User: The target is a C_GCAxxG_C_C family protein. What site does the nanobody face?
Target: MGQNNDVCQECLRYYNSGKTGGLNCAESTLKGVATYLGLESDAIYRIATPFGGGLARNGYLCGSLAAGLMLIGLKYGRTSPDQERKVANDQADLLLKKFMAEYGTINCRELTGIDLKDPTQVKEKKQQVHETVCRPLVANVCRWVTEILSAE
Starting nanobody: QVQLVESGGGLVQAGGSLRLSCAASGRTSSIAEMAWFRRAPGKEREFVAAINLVFGPIYYTDSVKGRFTISRDHAKNTVSLQMNSLRPEDTAVYYCAAKRKGRPSPGIYGSWGQGTRVTVSA

The predicted pose of the binder on its target:
């Protein structure tokens, strides 16, 4: 309960656009949850960078959701075809169901209403969307995935 | 607070096996990582193995790779160290340690057990 609030604060600390710059939504979700749970790996964290802004700012798959799936893969993923993949997919489905129930779409453009490759829209809309849409979304994904990863 | 209690130590002949257990109690949901350390007679305490309670085994010191296995029993909040092919140089007091969730703190284990003695005779 309080620990899940702590992980949300850790992820949102990385996702701070108002200081010296912040990590993107995918980076913040991945690094925030992983470091909170005790995994320290810069090599792993770098994977999330091109997922920001819905896959390299194209407005597709939500970057925070993608990072949540990466975290599930870190625990339940496989490295050989001889290993089972069902547990990883079942756990991923739990996160996807929570996300779809809350937001109704996985598409960054639909969630935000911004074309991130349009400088005018970014200038006019990005700060408000960051504060009212993406920060609460990152907090939810971080909480949900941490609950999934911490379940026995 | 978290309390850690080791068990399973004893006397064994070289080539034999022992299984150490570390039972955690108290605020166990705050634990991110558990580790085994050992102290041989006249030597400093050294790291043996660690397991992240979410992501699985992290590390084994080189001298135990392939012989020791760290694992977790979710049902009993217990971390185990299966020690196979034991050698006289594995003789030591083995300590369980825990690191809590939260912001990164390099190398700091805030909770320690009392230790369990392992003696490997030639």
């Amino acid at each position: 309960m309080g620990q899940n609030n702590d992980v949300c604060q850790e992820c949102l600390r990385y996702y701070n656009s108002g200081k010296t710059g912040g990590l993107n939504c995918a980076e913040s979700t991945l690094k925030g949850v992983a470091t909170y749970l005790g995994l320290e790996s810069d090599a792993i964290y770098r994977i999330a960078t091109p997922f920001g802004g819905g896959l390299a700012r194209n407005g597709y798959l939500c970057g925070s959701l993608a990072a949540g799936l990466m975290l599930i893969g870190l625990k339940y993923g496989r490295t050989s075809p001889d290993q089972e993949r069902k547990v990883a997919n079942d756990q991923a489905d739990l996160l996807l169901k929570k996300f779809m129930a809350e937001y109704g779409t996985i598409n960054c453009r639909e969630l935000t209403g911004i074309d991130l490759k349009d400088p005018t829209q970014v200038k006019e809309k990005k700060q408000q969307v960051h504060e009212t849409v993406c920060r609460p979304l990152v907090a939810n994904v971080c909480r949900w995935v941490t609950e999934i990863l911490s379940a026995e | 607070q978290v309390q850690l209690v080791e068990s399973g130590g004893g006397l064994v002949q070289a080539g034999g096996s022992l299984r150490l257990s570390c039972a955690a109690s108290g605020r166990t949901s705050s634990i991110a990582e558990m580790a085994w350390f050992r102290r041989a007679p006249g030597k400093e305490r050294e790291f043996v193995a660690a397991i992240n309670l979410v992501f699985g085994p992290i590390y084994y010191t080189d001298s135990v790779k392939g012989r020791f296995t760290i694992s977790r029993d979710h049902a009993k909040n217990t971390v185990s160290l299966q020690m196979n092919s034991l050698r006289p140089e594995d003789t030591a007091v083995y300590y369980c340690a825990a690191k809590r969730k939260g912001r990164p703190s390099p190398g700091i284990y805030g909770s320690w057990g009392q230790g369990t003695r392992v003696t490997v005779s030639a």

Expert: A mostly helical surface, where target Thr35, Tyr36 and Leu37 lead into a loop of Gly38, Leu39 and Glu40, with Leu74, Lys75 and Leu149 nearby. Numbering is sequential along each chain, not an antibody scheme. All structures and substitution effects here are computed, not measured. Each trial alters the template, the best nanobody so far.

User: The first trial puts tyrosine in place of both Asn52 and Phe55. True or false: predicted binding stays about equal?

Expert: False; it is far worse. In the template's CDR2, Asn52 hydrogen-bonds to the backbone of target Leu37, while Phe55 nestles among target Leu37, Leu39, Leu74, Lys75 and Leu149. The variant cannot be placed reliably. A lost hydrogen bond or a buried hydroxyl could be responsible.

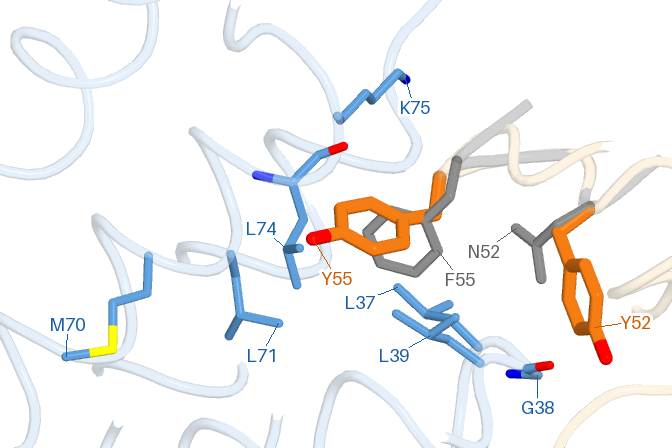
Tyrosines replacing Asn52 and Phe55 near target Leu37 and Leu74, with old side chains gray, new ones orange and target residues blue. Only one of the repeated predictions is pictured each time, with dashes for its possible hydrogen bonds; only those that persist from model to model count as bonds in the text.

User: Where does tryptophan in place of Arg103, with threonine in place of Pro104, land relative to the template?

Expert: Far below it in predicted binding. In CDR3, Arg103 lies against target Arg13 and Pro104 against target Thr35. No dependable arrangement emerges afterward, perhaps because of tryptophan's bulk or an altered loop shape.

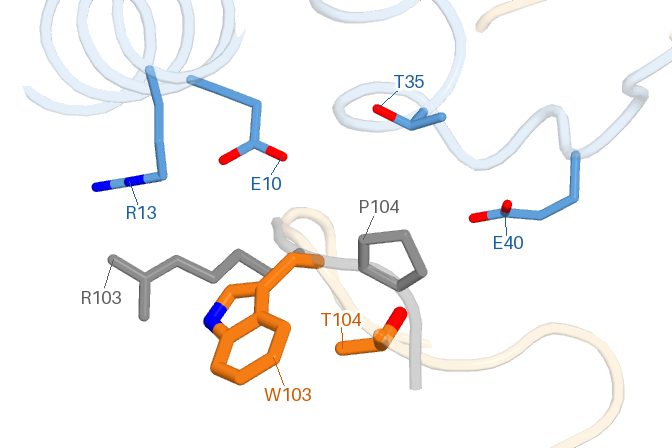
Tryptophan and threonine replacing Arg103 and Pro104, near target Arg13 and Thr35.

User: Is binding diminished with histidine in place of Phe55?

Expert: Yes, sharply, by prediction. Phenylalanine's packing gives way to an uncertain placement. Histidine is aromatic too, but smaller and more polar, suggesting that the target's leucine-rich patch prefers a nonpolar ring.

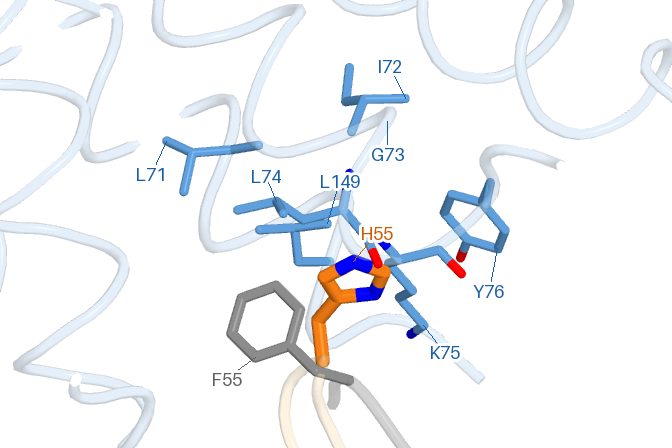
Histidine replacing Phe55, near target Leu74, Lys75 and Leu149.

User: Can serine in place of Pro104 be regarded as beneficial?

Expert: No, it is predicted to be inconsequential, and the template stays. Serine gives up proline's contact with target Thr35, and binder Val54 loses target Lys75 and Leu149. Binder Asn52 gains a hydrogen bond to the backbone of target Gly38, which may compensate.

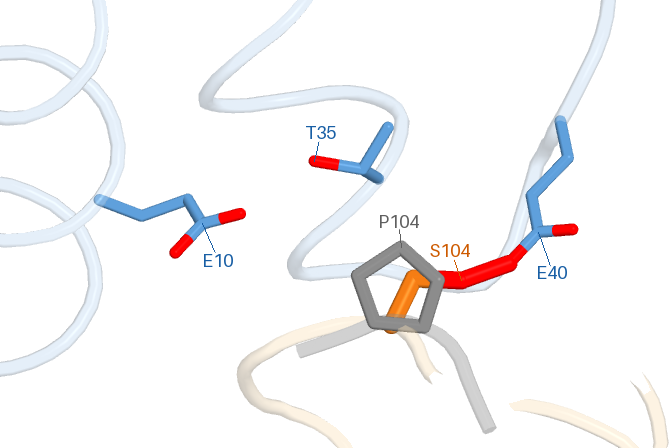
Serine replacing Pro104, near target Thr35.

User: Arginine in place of Glu33, with lysine in place of Arg103, binds about as well as the template. True or false?

Expert: False; modelled binding is worse. Glu33, in CDR1, only grazes target Gly38, and the variant's contacts are uncertain. Arginine may be too long there, while lysine keeps a positive charge at the position facing target Arg13.

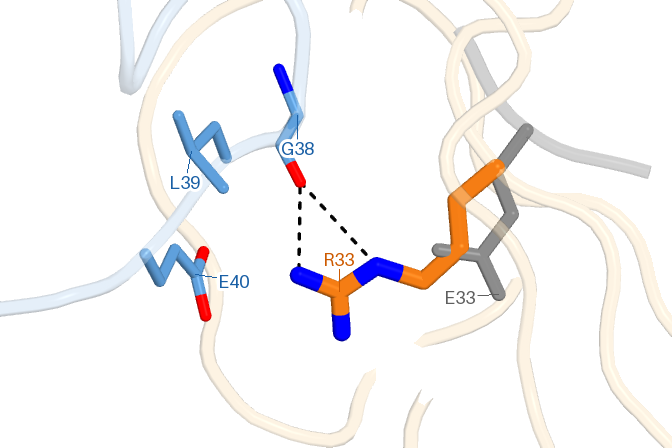
Arginine replacing Glu33, near target Gly38 and Glu40.

User: Where does alanine in place of Ser29, with aspartate in place of Lys101, land?

Expert: Far below the template, as computed. Ser29 in CDR1 hydrogen-bonds to target Gln3, and Lys101 in CDR3 rests against target Tyr36 and Leu37. The variant has no trustworthy fit. Alanine lacks the hydroxyl and aspartate lacks lysine's long hydrocarbon stem, so either loss could matter.

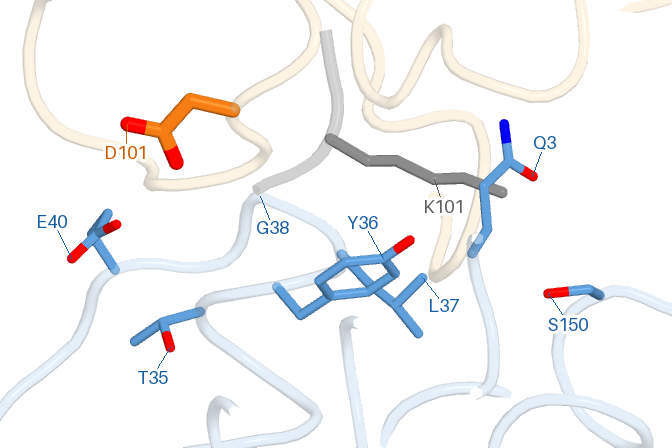
Aspartate replacing Lys101, near target Tyr36 and Leu37.

User: Does proline in place of Gly102 diminish binding?

Expert: Yes, predicted binding falls steeply. This CDR3 glycine makes a backbone-to-backbone hydrogen bond with target Tyr36. Proline has no amide hydrogen and restricts backbone angles, which probably disrupts that pairing and would explain why no clear complex emerges.

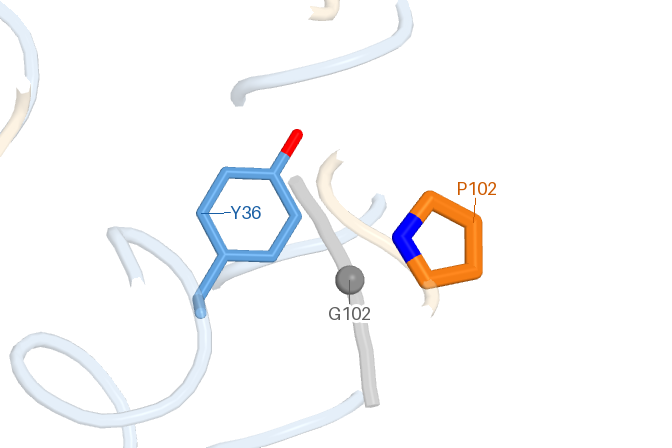
Proline replacing Gly102, near target Tyr36.

User: Is glutamine in place of Ala32, with lysine in place of Glu33, beneficial?

Expert: No, it is expected to be strongly detrimental. Both original CDR1 residues brush target Gly38, and Ala32 also skims target Leu37. Longer side chains may crowd this helix end, although the variant's position is too uncertain to tell.

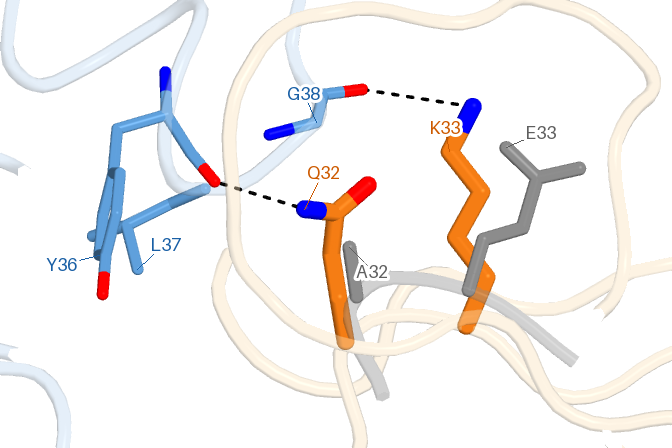
Glutamine and lysine replacing Ala32 and Glu33, near target Leu37 and Gly38.

User: True or false: leucine in place of Asn52, with aspartate in place of Lys101, leaves binding about equal?

Expert: False; computed binding is far worse, without a reliable placement. Leucine's side chain cannot hydrogen-bond to the backbone of target Leu37, and aspartate seems a poor match for target Tyr36 and Leu37. Neither trial containing this aspartate isolates its effect.

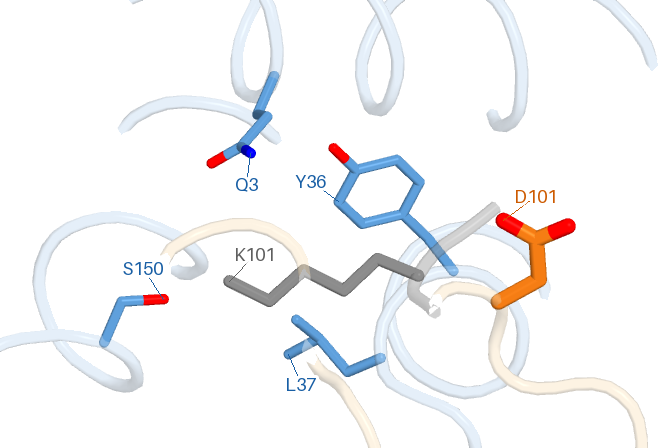
Aspartate replacing Lys101, near target Gln3, Tyr36 and Leu37.

User: Where does phenylalanine in place of Pro57 land?

Expert: Above the template in predicted binding, so it becomes the new template. This CDR2 proline has no persistent target contact, whereas phenylalanine leans on target Leu39. The added nonpolar packing plausibly outweighs binder Val54 losing touch with target Lys75.

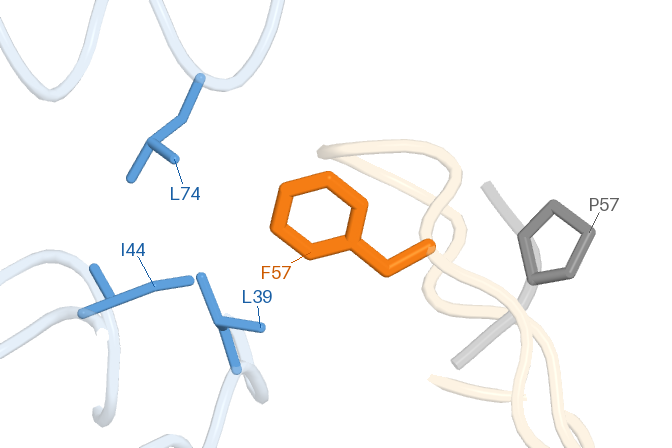
Phenylalanine replacing Pro57, near target Leu39, Ile44 and Leu74.

User: Is binding diminished with valine in place of Phe55?

Expert: Yes, the predicted loss is large, and the docking becomes doubtful. Valine is nonpolar but probably too short to span target Leu37, Leu39, Leu74 and Leu149 as phenylalanine does. Together with histidine, it suggests that both size and hydrophobicity matter here.

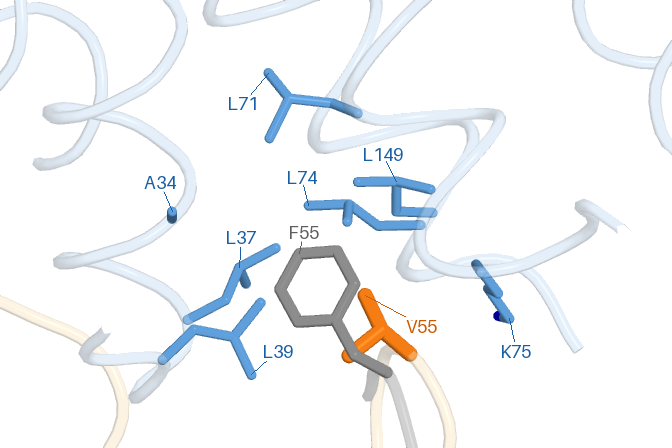
Valine replacing Phe55, near target Leu37, Leu39 and Leu74.

User: Can glutamate in place of Phe57, with asparagine in place of Lys101, be considered beneficial?

Expert: No, it is modelled as highly detrimental. Phe57 covers target Leu39, and Lys101 lies along target Tyr36 and Leu37. The new contacts cannot be assigned, but both substitutions remove hydrocarbon surface, a likely cost against these partners.

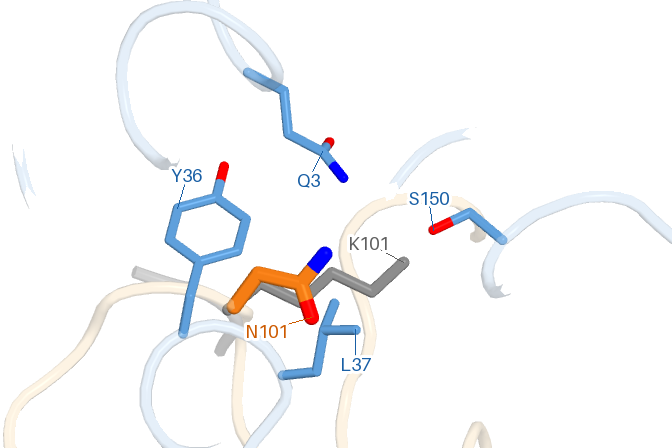
Asparagine replacing Lys101, near target Tyr36 and Leu37.

User: Phenylalanine in place of Ala32, with aspartate in place of Gly102, roughly matches the template. True or false?

Expert: False; expected binding is far worse, with no convincing complex. In this template Ala32 sits against target Leu37, where a ring may not fit. Adding a side chain to Gly102 could also disturb its backbone bond with target Tyr36.

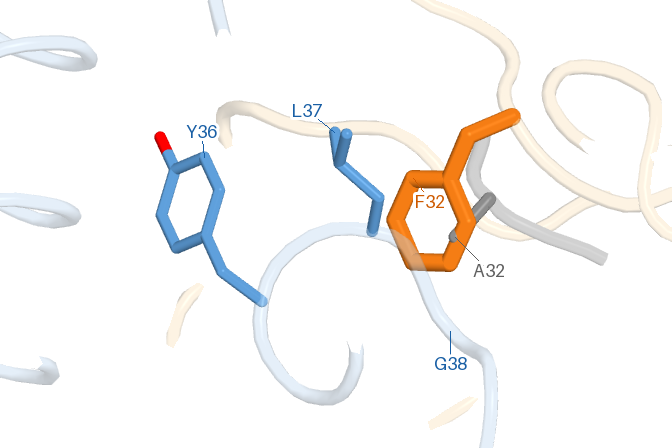
Phenylalanine replacing Ala32, near target Leu37.

User: Where does valine in place of Glu33, with threonine in place of Ser105, land?

Expert: Above the template, by prediction, and both substitutions carry forward. Valine settles against target Gly38, which glutamate only grazed. Binder position 105, in CDR3, makes no lasting contact either way. A compact nonpolar group may suit the surface that glycine leaves open, though valine is not tested alone.

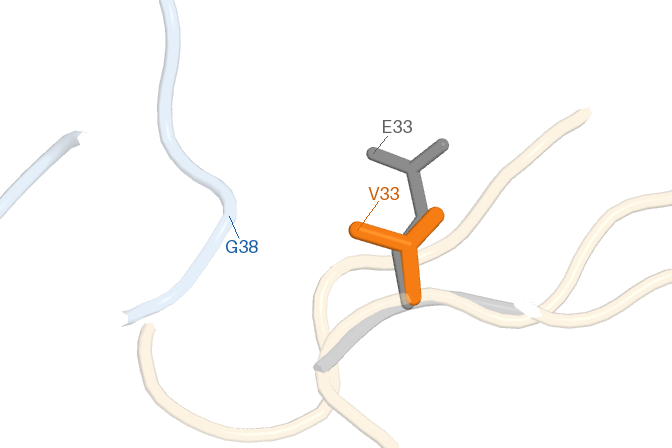
Valine replacing Glu33, near target Gly38.

User: Is binding diminished with tyrosine in place of Lys99 and methionine in place of Gly102?

Expert: Yes, computed binding drops greatly. In CDR3, Lys99 lightly touches target Glu40, while tyrosine finds no regular partner. Methionine trades glycine's backbone bond with target Tyr36 for a glancing contact with target Asp6. Losing that bond is a plausible cause, consistent with the other Gly102 variants.

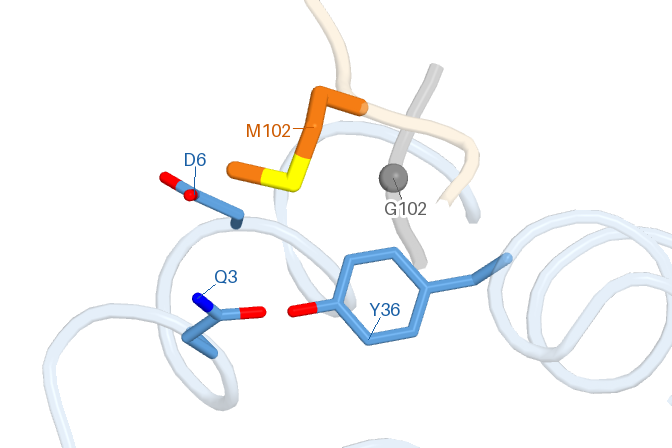
Methionine replacing Gly102, near target Asp6 and Tyr36.

User: Is phenylalanine in place of Arg100, with proline in place of Arg103, beneficial?

Expert: Yes, it is predicted to be, and both enter the template. Arg103 holds a positive charge beside target Arg13, whereas proline just brushes target Glu10 and Tyr36. Relieving that repulsion may help. Binder position 100 has no stable target contact before or after, so contacts do not explain any contribution from it.

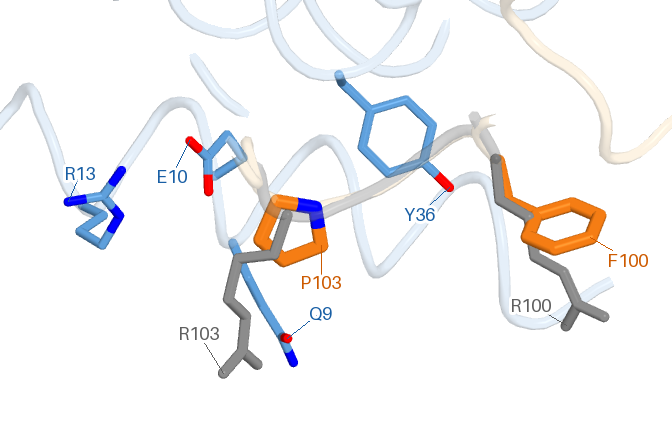
Phenylalanine and proline replacing Arg100 and Arg103, near target Glu10, Arg13 and Tyr36.

User: Which design is best overall?

Expert: The one carrying Val33, Phe57, Phe100, Pro103 and Thr105. Its predicted binding is far better than the start's, and its interface is confidently modelled.
Final nanobody: QVQLVESGGGLVQAGGSLRLSCAASGRTSSIAVMAWFRRAPGKEREFVAAINLVFGFIYYTDSVKGRFTISRDHAKNTVSLQMNSLRPEDTAVYYCAAKFKGPPTPGIYGSWGQGTRVTVSA

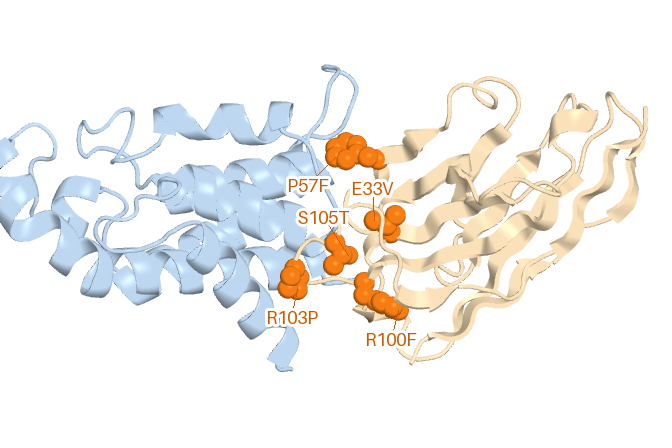
The final complex, with the target pale blue, the binder pale orange and side chains differing from the start as orange spheres.

User: What does this target want from a binder?

Expert: The predictions favor nonpolar packing around a helix end, secured by hydrogen bonds to the target's backbone. In CDR2, that means Phe55 in the leucine-rich patch, Phe57 on target Leu39, Val54 on target Leu37, and Asn52 bonding to target Leu37 and Gly38. In CDR3, they favor Gly102 pairing with target Tyr36 and a long side chain like Lys101 beside it, while Pro104 tolerates serine.

They disfavor a smaller or more polar residue at binder position 55 and replacement of Gly102. On the weaker evidence of paired substitutions, they also favor keeping binder positions 32 and 33 compact and nonpolar, and avoiding positive charge beside target Arg13.